# Designing a minibinder for the ribonuclease P protein component

The target is the ribonuclease P protein component from Flavobacteriales.

Target sequence: MQNFKYPKEEKLKKTNEIALLFEKGKWRTCENLRIILLKDKPSLPIESSKFGVSVSKRYFKKAVHRNRVKRLLRECYRLHKDLYKESFGEKTLAMLFWVSPEMPQKFQDVEVQFIRLCQSQKK

Starting binder sequence: SEEFRRRKKEILENYELVVDIVINRDFDFAEEEDDKLTEEEVEKLLIFVDRTFAKKLIELEEEYEAEQQ

Folding the sequences together gives this model.
Amino acid sequence: MQNFKYPKEEKLKKTNEIALLFEKGKWRTCENLRIILLKDKPSLPIESSKFGVSVSKRYFKKAVHRNRVKRLLRECYRLHKDLYKESFGEKTLAMLFWVSPEMPQKFQDVEVQFIRLCQSQKK
Amino acid sequence: SEEFRRRKKEILENYELVVDIVINRDFDFAEEEDDKLTEEEVEKLLIFVDRTFAKKLIELEEEYEAEQQ
């Protein structure tokens, strides 16, 4: 049951961390994915990695649709956490958004974009 | 310039996205009722977001003006 929940320790929930991310984070876009991410650095240390996913009501009015997309985003992170860390860094604050009214037909539709987003950082 | 207009558009689009997420409390951690931000927390965050994005626009305008020098 709770093995499928997003762990509290990794959830981006503190107001000051959310504010810091929006103030200092960098935005990246790849197809239908948009991420804002802040890397740990000596002048602005991050205590632990936090990751969040979100889907705006402007794209899907029904909660069931937004929750399905959120689950797909979380699955991308869980399955490709090593690639994510290699691409963005070991300690980060981040929020990943799906920014399209198009419902993904299958997990692989989102997964390809997530991998491409991560790989674009290695340049 | 096209670069200035493009960057300004991106800032405004990101602003709209962030405001919508905050107003609707659509954060991943808020799946359980006890974890939801209070109305006061949402209001404080929106004020901060407004100030932050206003600063980003001002900084972009100043950068553009400096490049015209």
């Amino acid at each position: 049951m709770q093995n499928f929940k997003y762990p509290k320790e990794e959830k981006l929930k503190k107001t000051n961390e959310i504010a810091l991310l929006f103030e200092k984070g960098k935005w990246r876009t790849c197809e239908n994915l948009r991420i804002i991410l802040l890397k740990d650095k000596p002048s602005l240390p991050i205590e632990s990695s936090k990751f969040g996913v979100s889907v705006s009501k402007r794209y899907f009015k029904k909660a069931v649709h937004r929750n399905r997309v959120k689950r797909l985003l979380r699955e991308c992170y869980r399955l490709h956490k090593d690639l994510y860390k290699e691409s963005f860094g070991e300690k980060t604050l981040a929020m990943l958004f799906w920014v399209s009214p198009e419902m993904p037909q299958k997990f692989q539709d989102v997964e390809v974009q997530f991998i491409r987003l991560c790989q674009s950082q290695k340049k | 310039s096209e670069e200035f207009r493009r960057r300004k558009k991106e800032i405004l689009e990101n602003y709209e996205l962030v405001v919508d997420i905050v107003i609707n409390r659509d954060f991943d951690f808020a799946e359980e009722e006890d974890d939801k931000l209070t109305e006061e927390e949402v209001e404080k965050l929106l004020i901060f977001v407004d100030r932050t994005f206003a600063k980003k626009l001002i900084e972009l305008e100043e950068e553009y003006e400096a490049e015209q020098q």

All structures and effects on binding here are computed predictions, not measurements.

## The two helices and their connecting loop

Q: Binder E31, in the loop, forms a salt bridge with target R74, and binder T52, in helix 2, rests against target E23. What happens to binding in the E31Q/T52Y mutant?

A: It is predicted to fall below that of the starting design. Q31 only grazes target N67 and K70, while Y52 lies against target F22, E23 and W27 and hydrogen-bonds to the G25 backbone. The lost salt bridge may outweigh the added packing, but neither edit is tested alone.

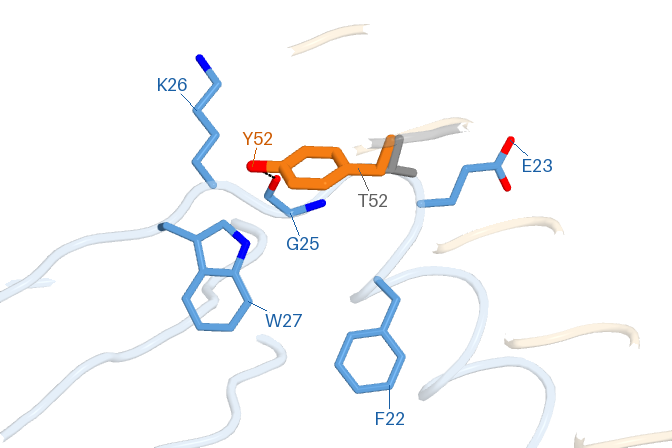
T52Y near target F22, E23 and W27, with the old side chain overlaid in gray, the new one in orange and target residues in blue. Here and below, any dashes link polar atoms that lie close in one sampled model; the description keeps to bonds found in a majority of the models.

Q: Binder N14, in helix 1, touches target W27 and hydrogen-bonds to target R34. Is N14L enhancing, neutral or detrimental for affinity?

A: Detrimental, as modelled. Leucine touches both residues but loses the hydrogen bond, a likely cost. Binder F29 also loses contact with target K13 and I18.

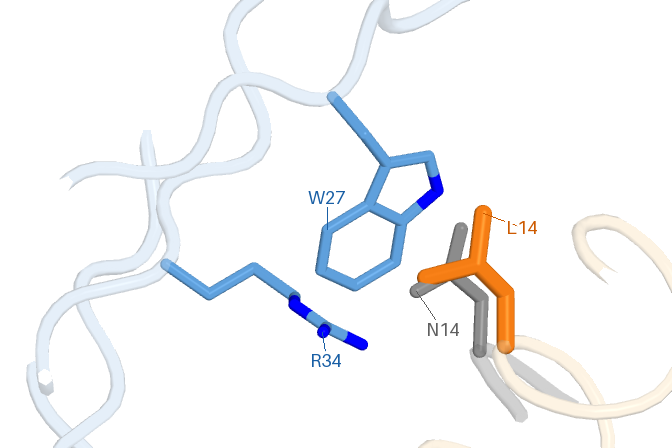
N14L beside target W27 and R34.

Q: Binder D26, in the loop, forms salt bridges with target R66 and K70, and its backbone hydrogen-bonds to target S54. Does D26E leave binding intact?

A: Yes, and predicted binding improves, so the edit is kept. E26 retains those bonds and also packs against R66 and K70. Its extra methylene probably lets it lie along these long, basic side chains.

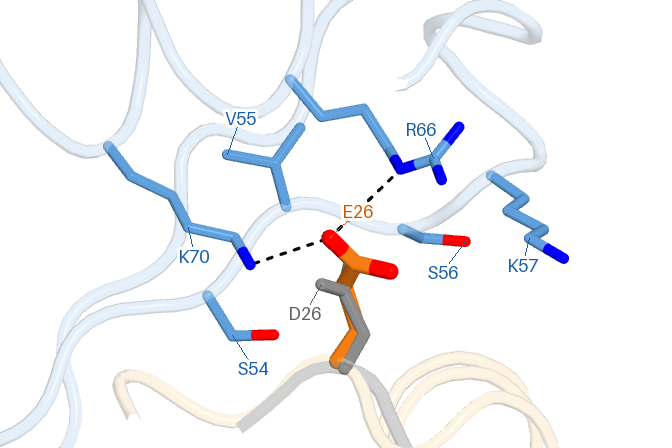
D26E with target S54, R66 and K70.

Q: Binder E32, in the loop, has no lasting target contact. Where does the E32D mutant land relative to the best design so far?

A: On par in predicted binding, and E32 stays. Aspartate finds no partner either, which probably explains the tie.

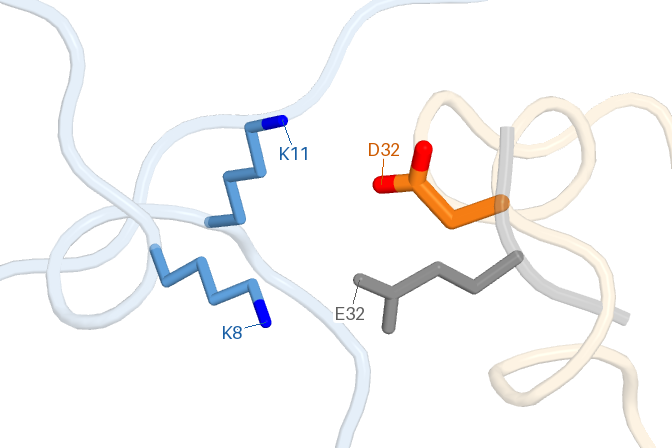
E32D near target K8 and K11.

Q: Binder K56, in helix 2, only brushes target F22 and E23. What happens to binding with K56L?

A: It is expected to go down. Leucine makes no lasting contact. Losing a positive charge near acidic E23 may matter, though such faint contacts explain little.

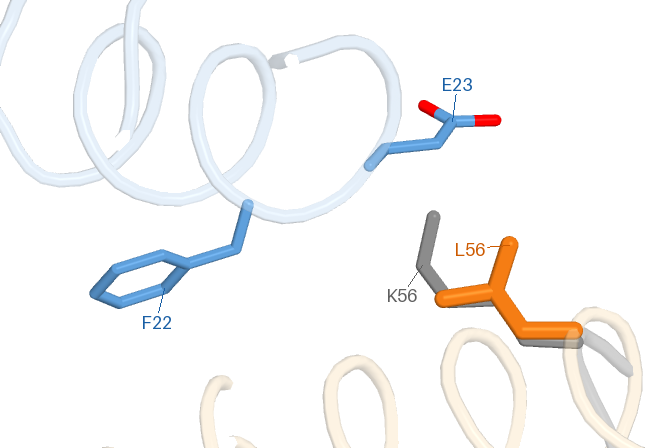
K56L near target F22 and E23.

Q: Binder D28, in the loop, forms a salt bridge with target R74, touches target G52, and hydrogen-bonds to target Y6 and, backbone to backbone, V53. Is D28Y enhancing, neutral or detrimental?

A: Detrimental to predicted affinity. Those contacts give way to a backbone hydrogen bond to target K70, and binder F29 leaves target K13. The bulky, neutral ring probably suits this basic site poorly.

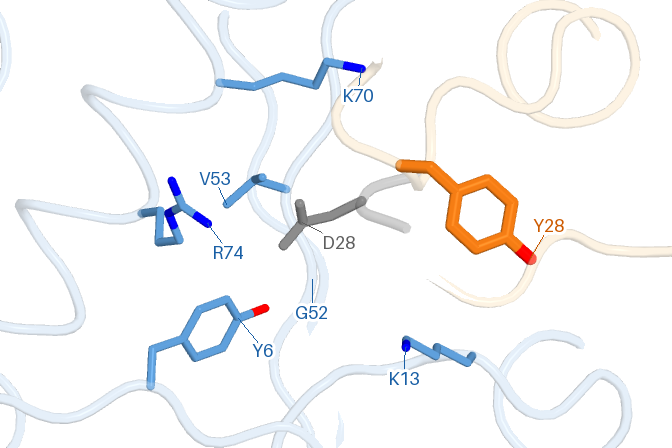
D28Y among target Y6, V53, K70 and R74.

Q: Binder N14 still sits against target W27 and hydrogen-bonds to target R34. Does N14Y leave binding intact?

A: No, it impairs modelled binding. Tyrosine touches both residues but hydrogen-bonds to target T29 instead, and binder N24 loses its hydrogen bond to target K57. As with leucine, this suggests that packing cannot replace the bond to R34.

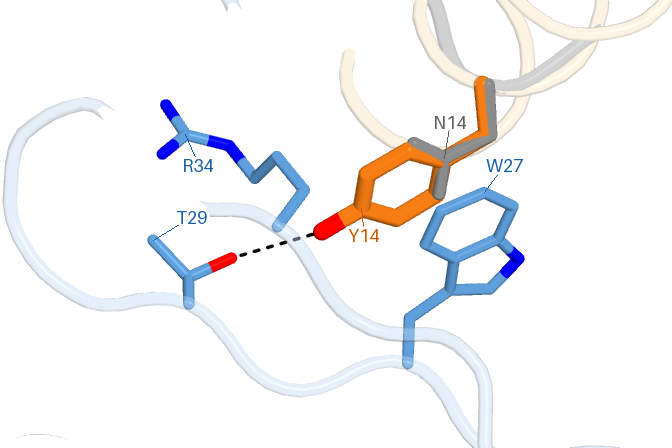
N14Y with target W27, T29 and R34.

Q: In helix 1, binder E13 forms a salt bridge with target R34, and binder N24 touches and hydrogen-bonds to target K57. Where does E13D/N24H land relative to the best design so far?

A: Above it in predicted binding, and both edits carry forward. In this model D13 only grazes target R34 and R58, and H24 leans on K57 without the hydrogen bond. These contacts do not explain the gain, and neither edit can be credited alone.

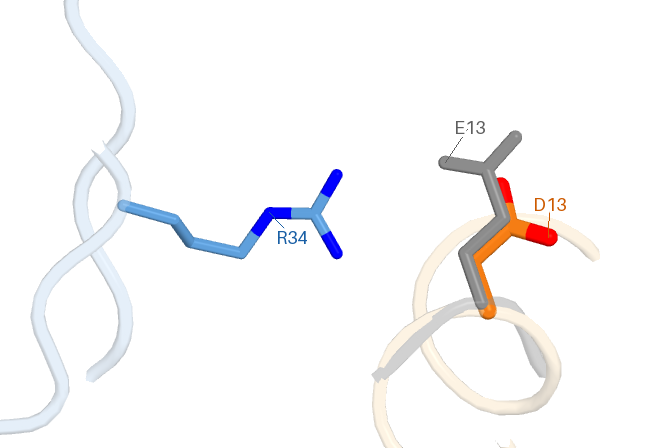
E13D beside target R34.

Q: Binder E39, in helix 2, makes no persistent target contact. What happens to binding with E39D?

A: It is predicted to stay put, and the edit is dropped. D39 also sits clear of the target. Binder I21 loses contact with target S56, and binder D28 its bond to target Y6, at no apparent cost.

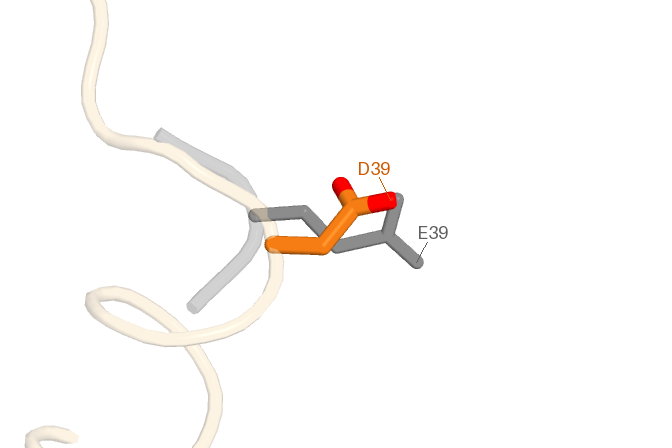
E39D, with no target residue close enough to draw.

Q: Binder D28 hydrogen-bonds to target Y6, touches target V53 and forms a salt bridge with target R74. Is D28E enhancing, neutral or detrimental?

A: Enhancing, by prediction, so it is kept. E28 itself merely brushes R74, but binder E26 gains a backbone hydrogen bond to target K70, and binder F29 settles against target Y6 and K11. The benefit probably comes from reseating the loop while keeping the negative charge that tyrosine removes.

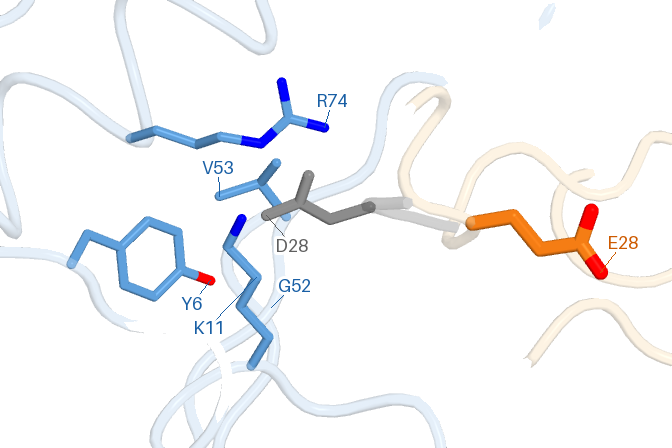
D28E among target Y6, K11, V53 and R74.

## The helix faces and the far end of the loop

Q: Binder T52 rests against target E23. Does T52S leave binding intact?

A: No, predicted binding weakens. Serine still touches E23, but binder F29 loses target R74, and binder E32 loses the salt bridge to target K11 and packing against target K13 that it has by now acquired. Threonine's methyl group may help position the binder, though the link is indirect.

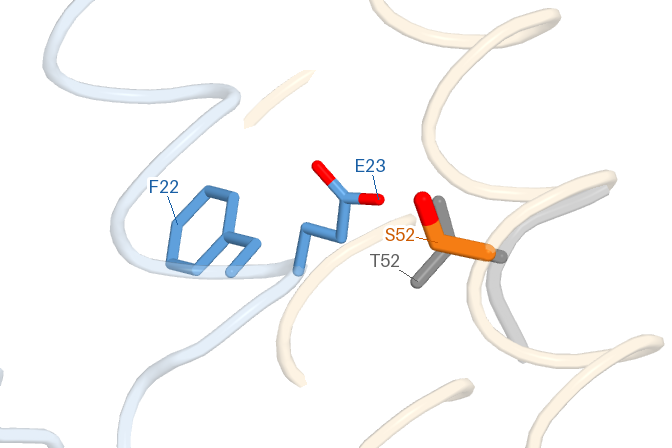
T52S beside target F22 and E23.

Q: Binder I21, in helix 1, nestles against target S54, S56 and F97, while binder T52 touches target E23. Where does I21V/T52S land relative to the best design so far?

A: Below it, as modelled. Both smaller residues keep their partners. Since T52S is unfavorable alone, valine's own effect is unclear.

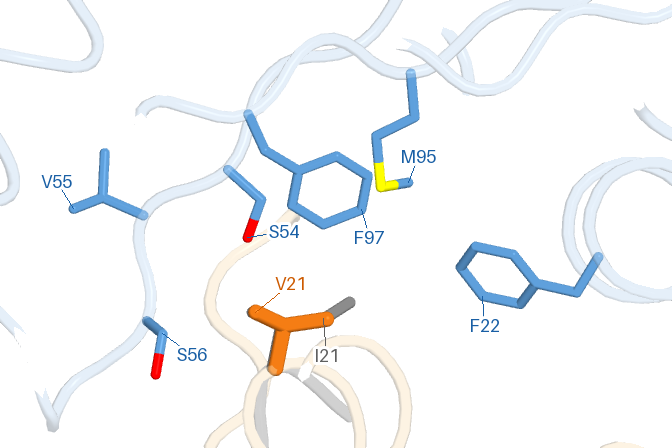
I21V against target S54, S56 and F97.

Q: Binder D35, in the loop, lies against target K13 in a salt bridge. What happens to binding with D35E?

A: It is expected to hold steady, and D35 stays. Glutamate keeps those contacts and adds a salt bridge to target K8. Pairing with another flexible lysine may gain little over contact with water.

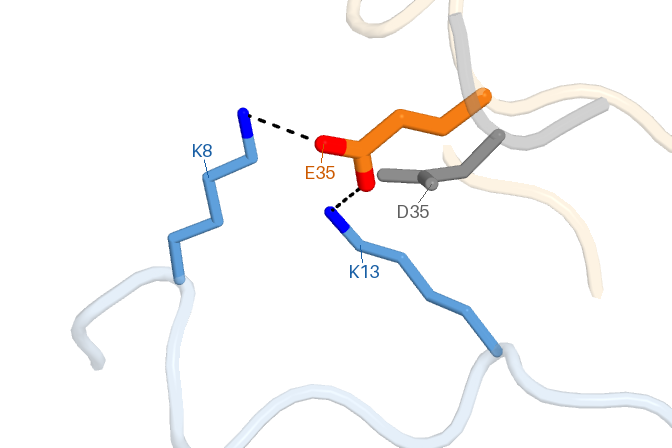
D35E with target K8 and K13.

Q: Binder E16, in helix 1, forms a salt bridge with target R58. Is E16A enhancing, neutral or detrimental?

A: Detrimental to computed affinity. Alanine scarcely reaches R58, and binder E32 stops packing against target K13. The missing charge pair is the likely cause.

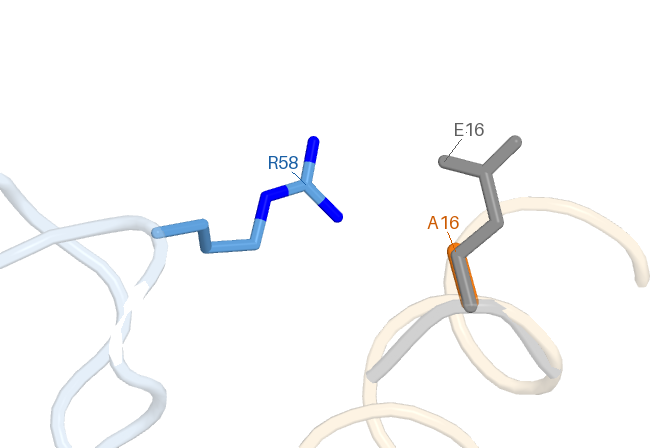
E16A beside target R58.

Q: Binder I47, in helix 2, has no regular partner on the target. Does I47A leave binding intact?

A: Yes, predicted binding is essentially untouched, and I47 stays. Alanine has no partner either, suggesting that this position lies outside the interface.

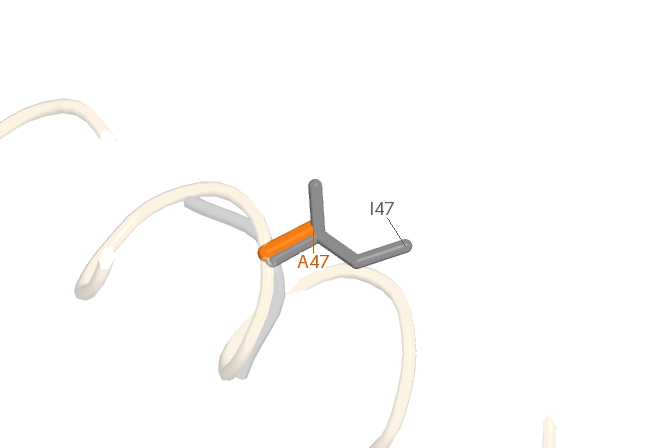
I47A, with no target residue close enough to draw.

Q: Binder E32 now touches target K8 and K13 and forms salt bridges with target K11 and K13. Where does E32D land in this setting?

A: Level with the best design so far in the prediction, so it is not kept. The shorter aspartate only skims K13, which suggests that these salt bridges contribute little.

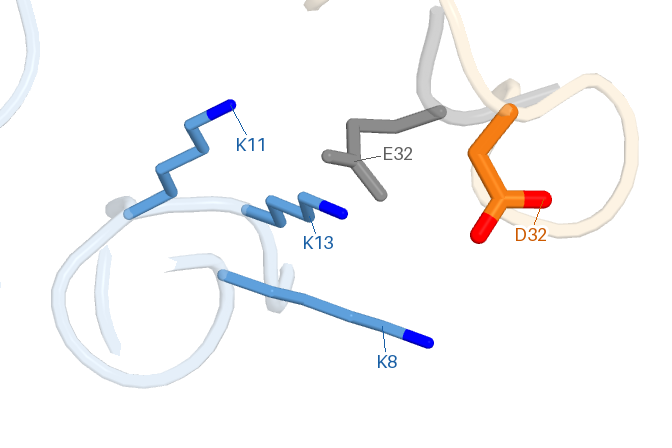
E32D with target K8, K11 and K13.

## Around target S54, R66 and K70

Q: Binder I21 sits against target S54, S56 and F97. What happens to binding with I21E?

A: It is predicted to drop sharply. The binder shifts, with E21 hydrogen-bonding to S54 and touching target M95. New contacts appear, including a salt bridge from binder E31 to target R71, but binder D20 loses its bond to the target K57 backbone, and binder E26 its bond to S54 and packing against target R66. A charge is probably costly to bury on this partly hydrophobic surface.

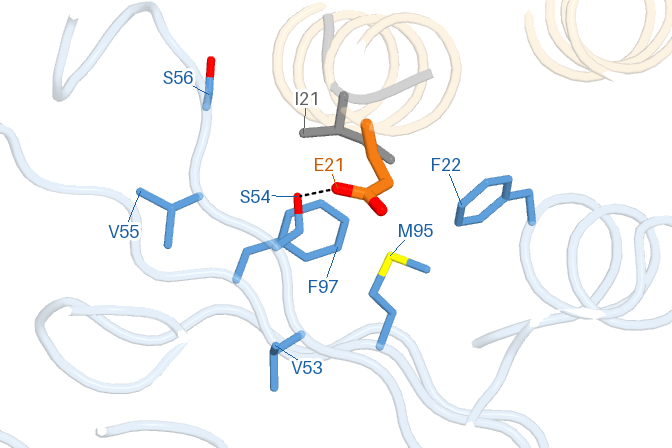
I21E among target S54, S56, M95 and F97.

Q: Binder E26 lies along target R66 and K70 in salt bridges, and its backbone hydrogen-bonds to target S54 and K70. Is E26D enhancing, neutral or detrimental?

A: Strongly detrimental, as modelled. Aspartate keeps the backbone bonds and the R66 bridge but loses the packing and the K70 bridge. Binder E32 also loses its bridges to target K11 and K13. With charge unchanged, reach is the likely difference.

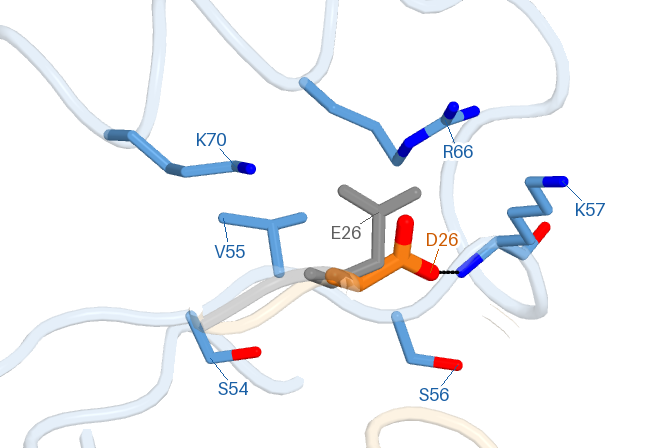
E26D with target S54, R66 and K70.

Q: Binder E26 engages target S54, R66 and K70 as before. Does E26Y leave binding intact?

A: No, predicted binding is severely impaired. Tyrosine holds no stable contact, binder F27 leaves target I18 and M95, and binder D20 loses its bond to target K57. New salt bridges from binder E28 and E31 to target R66 and R74, respectively, do not compensate. The loop seems to need an acidic anchor here.

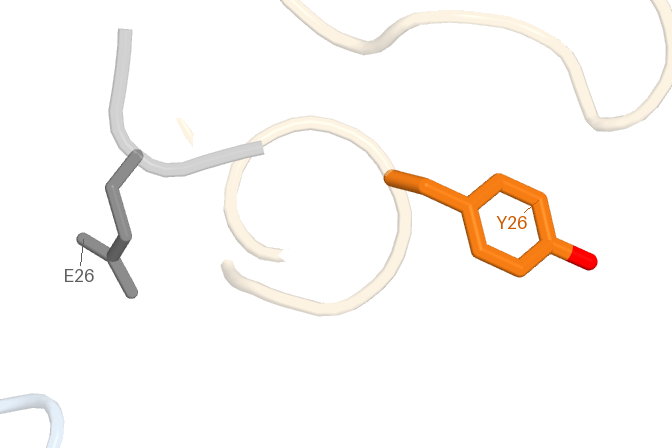
E26Y, with the old binder overlaid on the new pose and no target residue close enough to draw.

## The whole interface

The best design overall carries E13D, N24H, D26E and D28E. It is predicted to bind far better than the starting design, and its interface is modelled with confidence.

Final binder sequence: SEEFRRRKKEILDNYELVVDIVIHREFEFAEEEDDKLTEEEVEKLLIFVDRTFAKKLIELEEEYEAEQQ

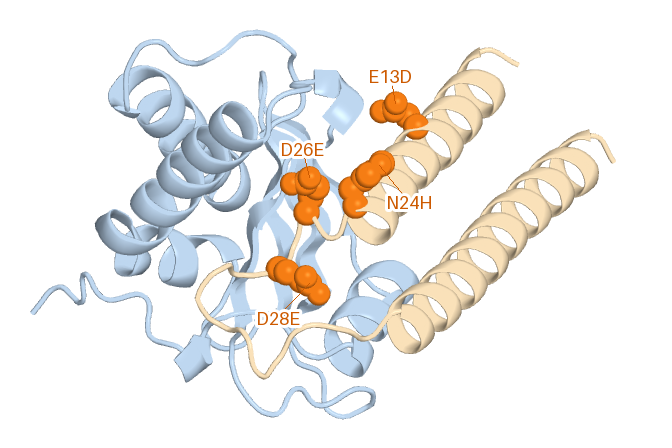
The final complex, with the target pale blue, the binder pale orange and the changed side chains as orange spheres.

The predictions favor an acidic binder loop facing the target's basic residues. Glutamate at 26 is the clearest preference, having both the charge and the length to engage target R66 and K70. Glutamate is also favored at 28, apparently through its neighbors. Binder F27 and F29, never varied, supply aromatic packing.

On helix 1, they favor hydrophobic isoleucine at 21 against target F97, asparagine at 14 to hydrogen-bond with target R34, and glutamate at 16 for target R58. Binder D13 and H24 are supported only as a pair, with D13 bridging to target R34 and R58 in the final model. On helix 2, they favor threonine at 52 and lysine at 56, both beside target E23.

Above all, the predictions argue against an acid at binder position 21 and a shorter or aromatic residue at 26. They also disfavor bulky residues at 14 and tyrosine at 28. The edits tried at 32, 35, 39 and 47 make little predicted difference, even where salt bridges come or go.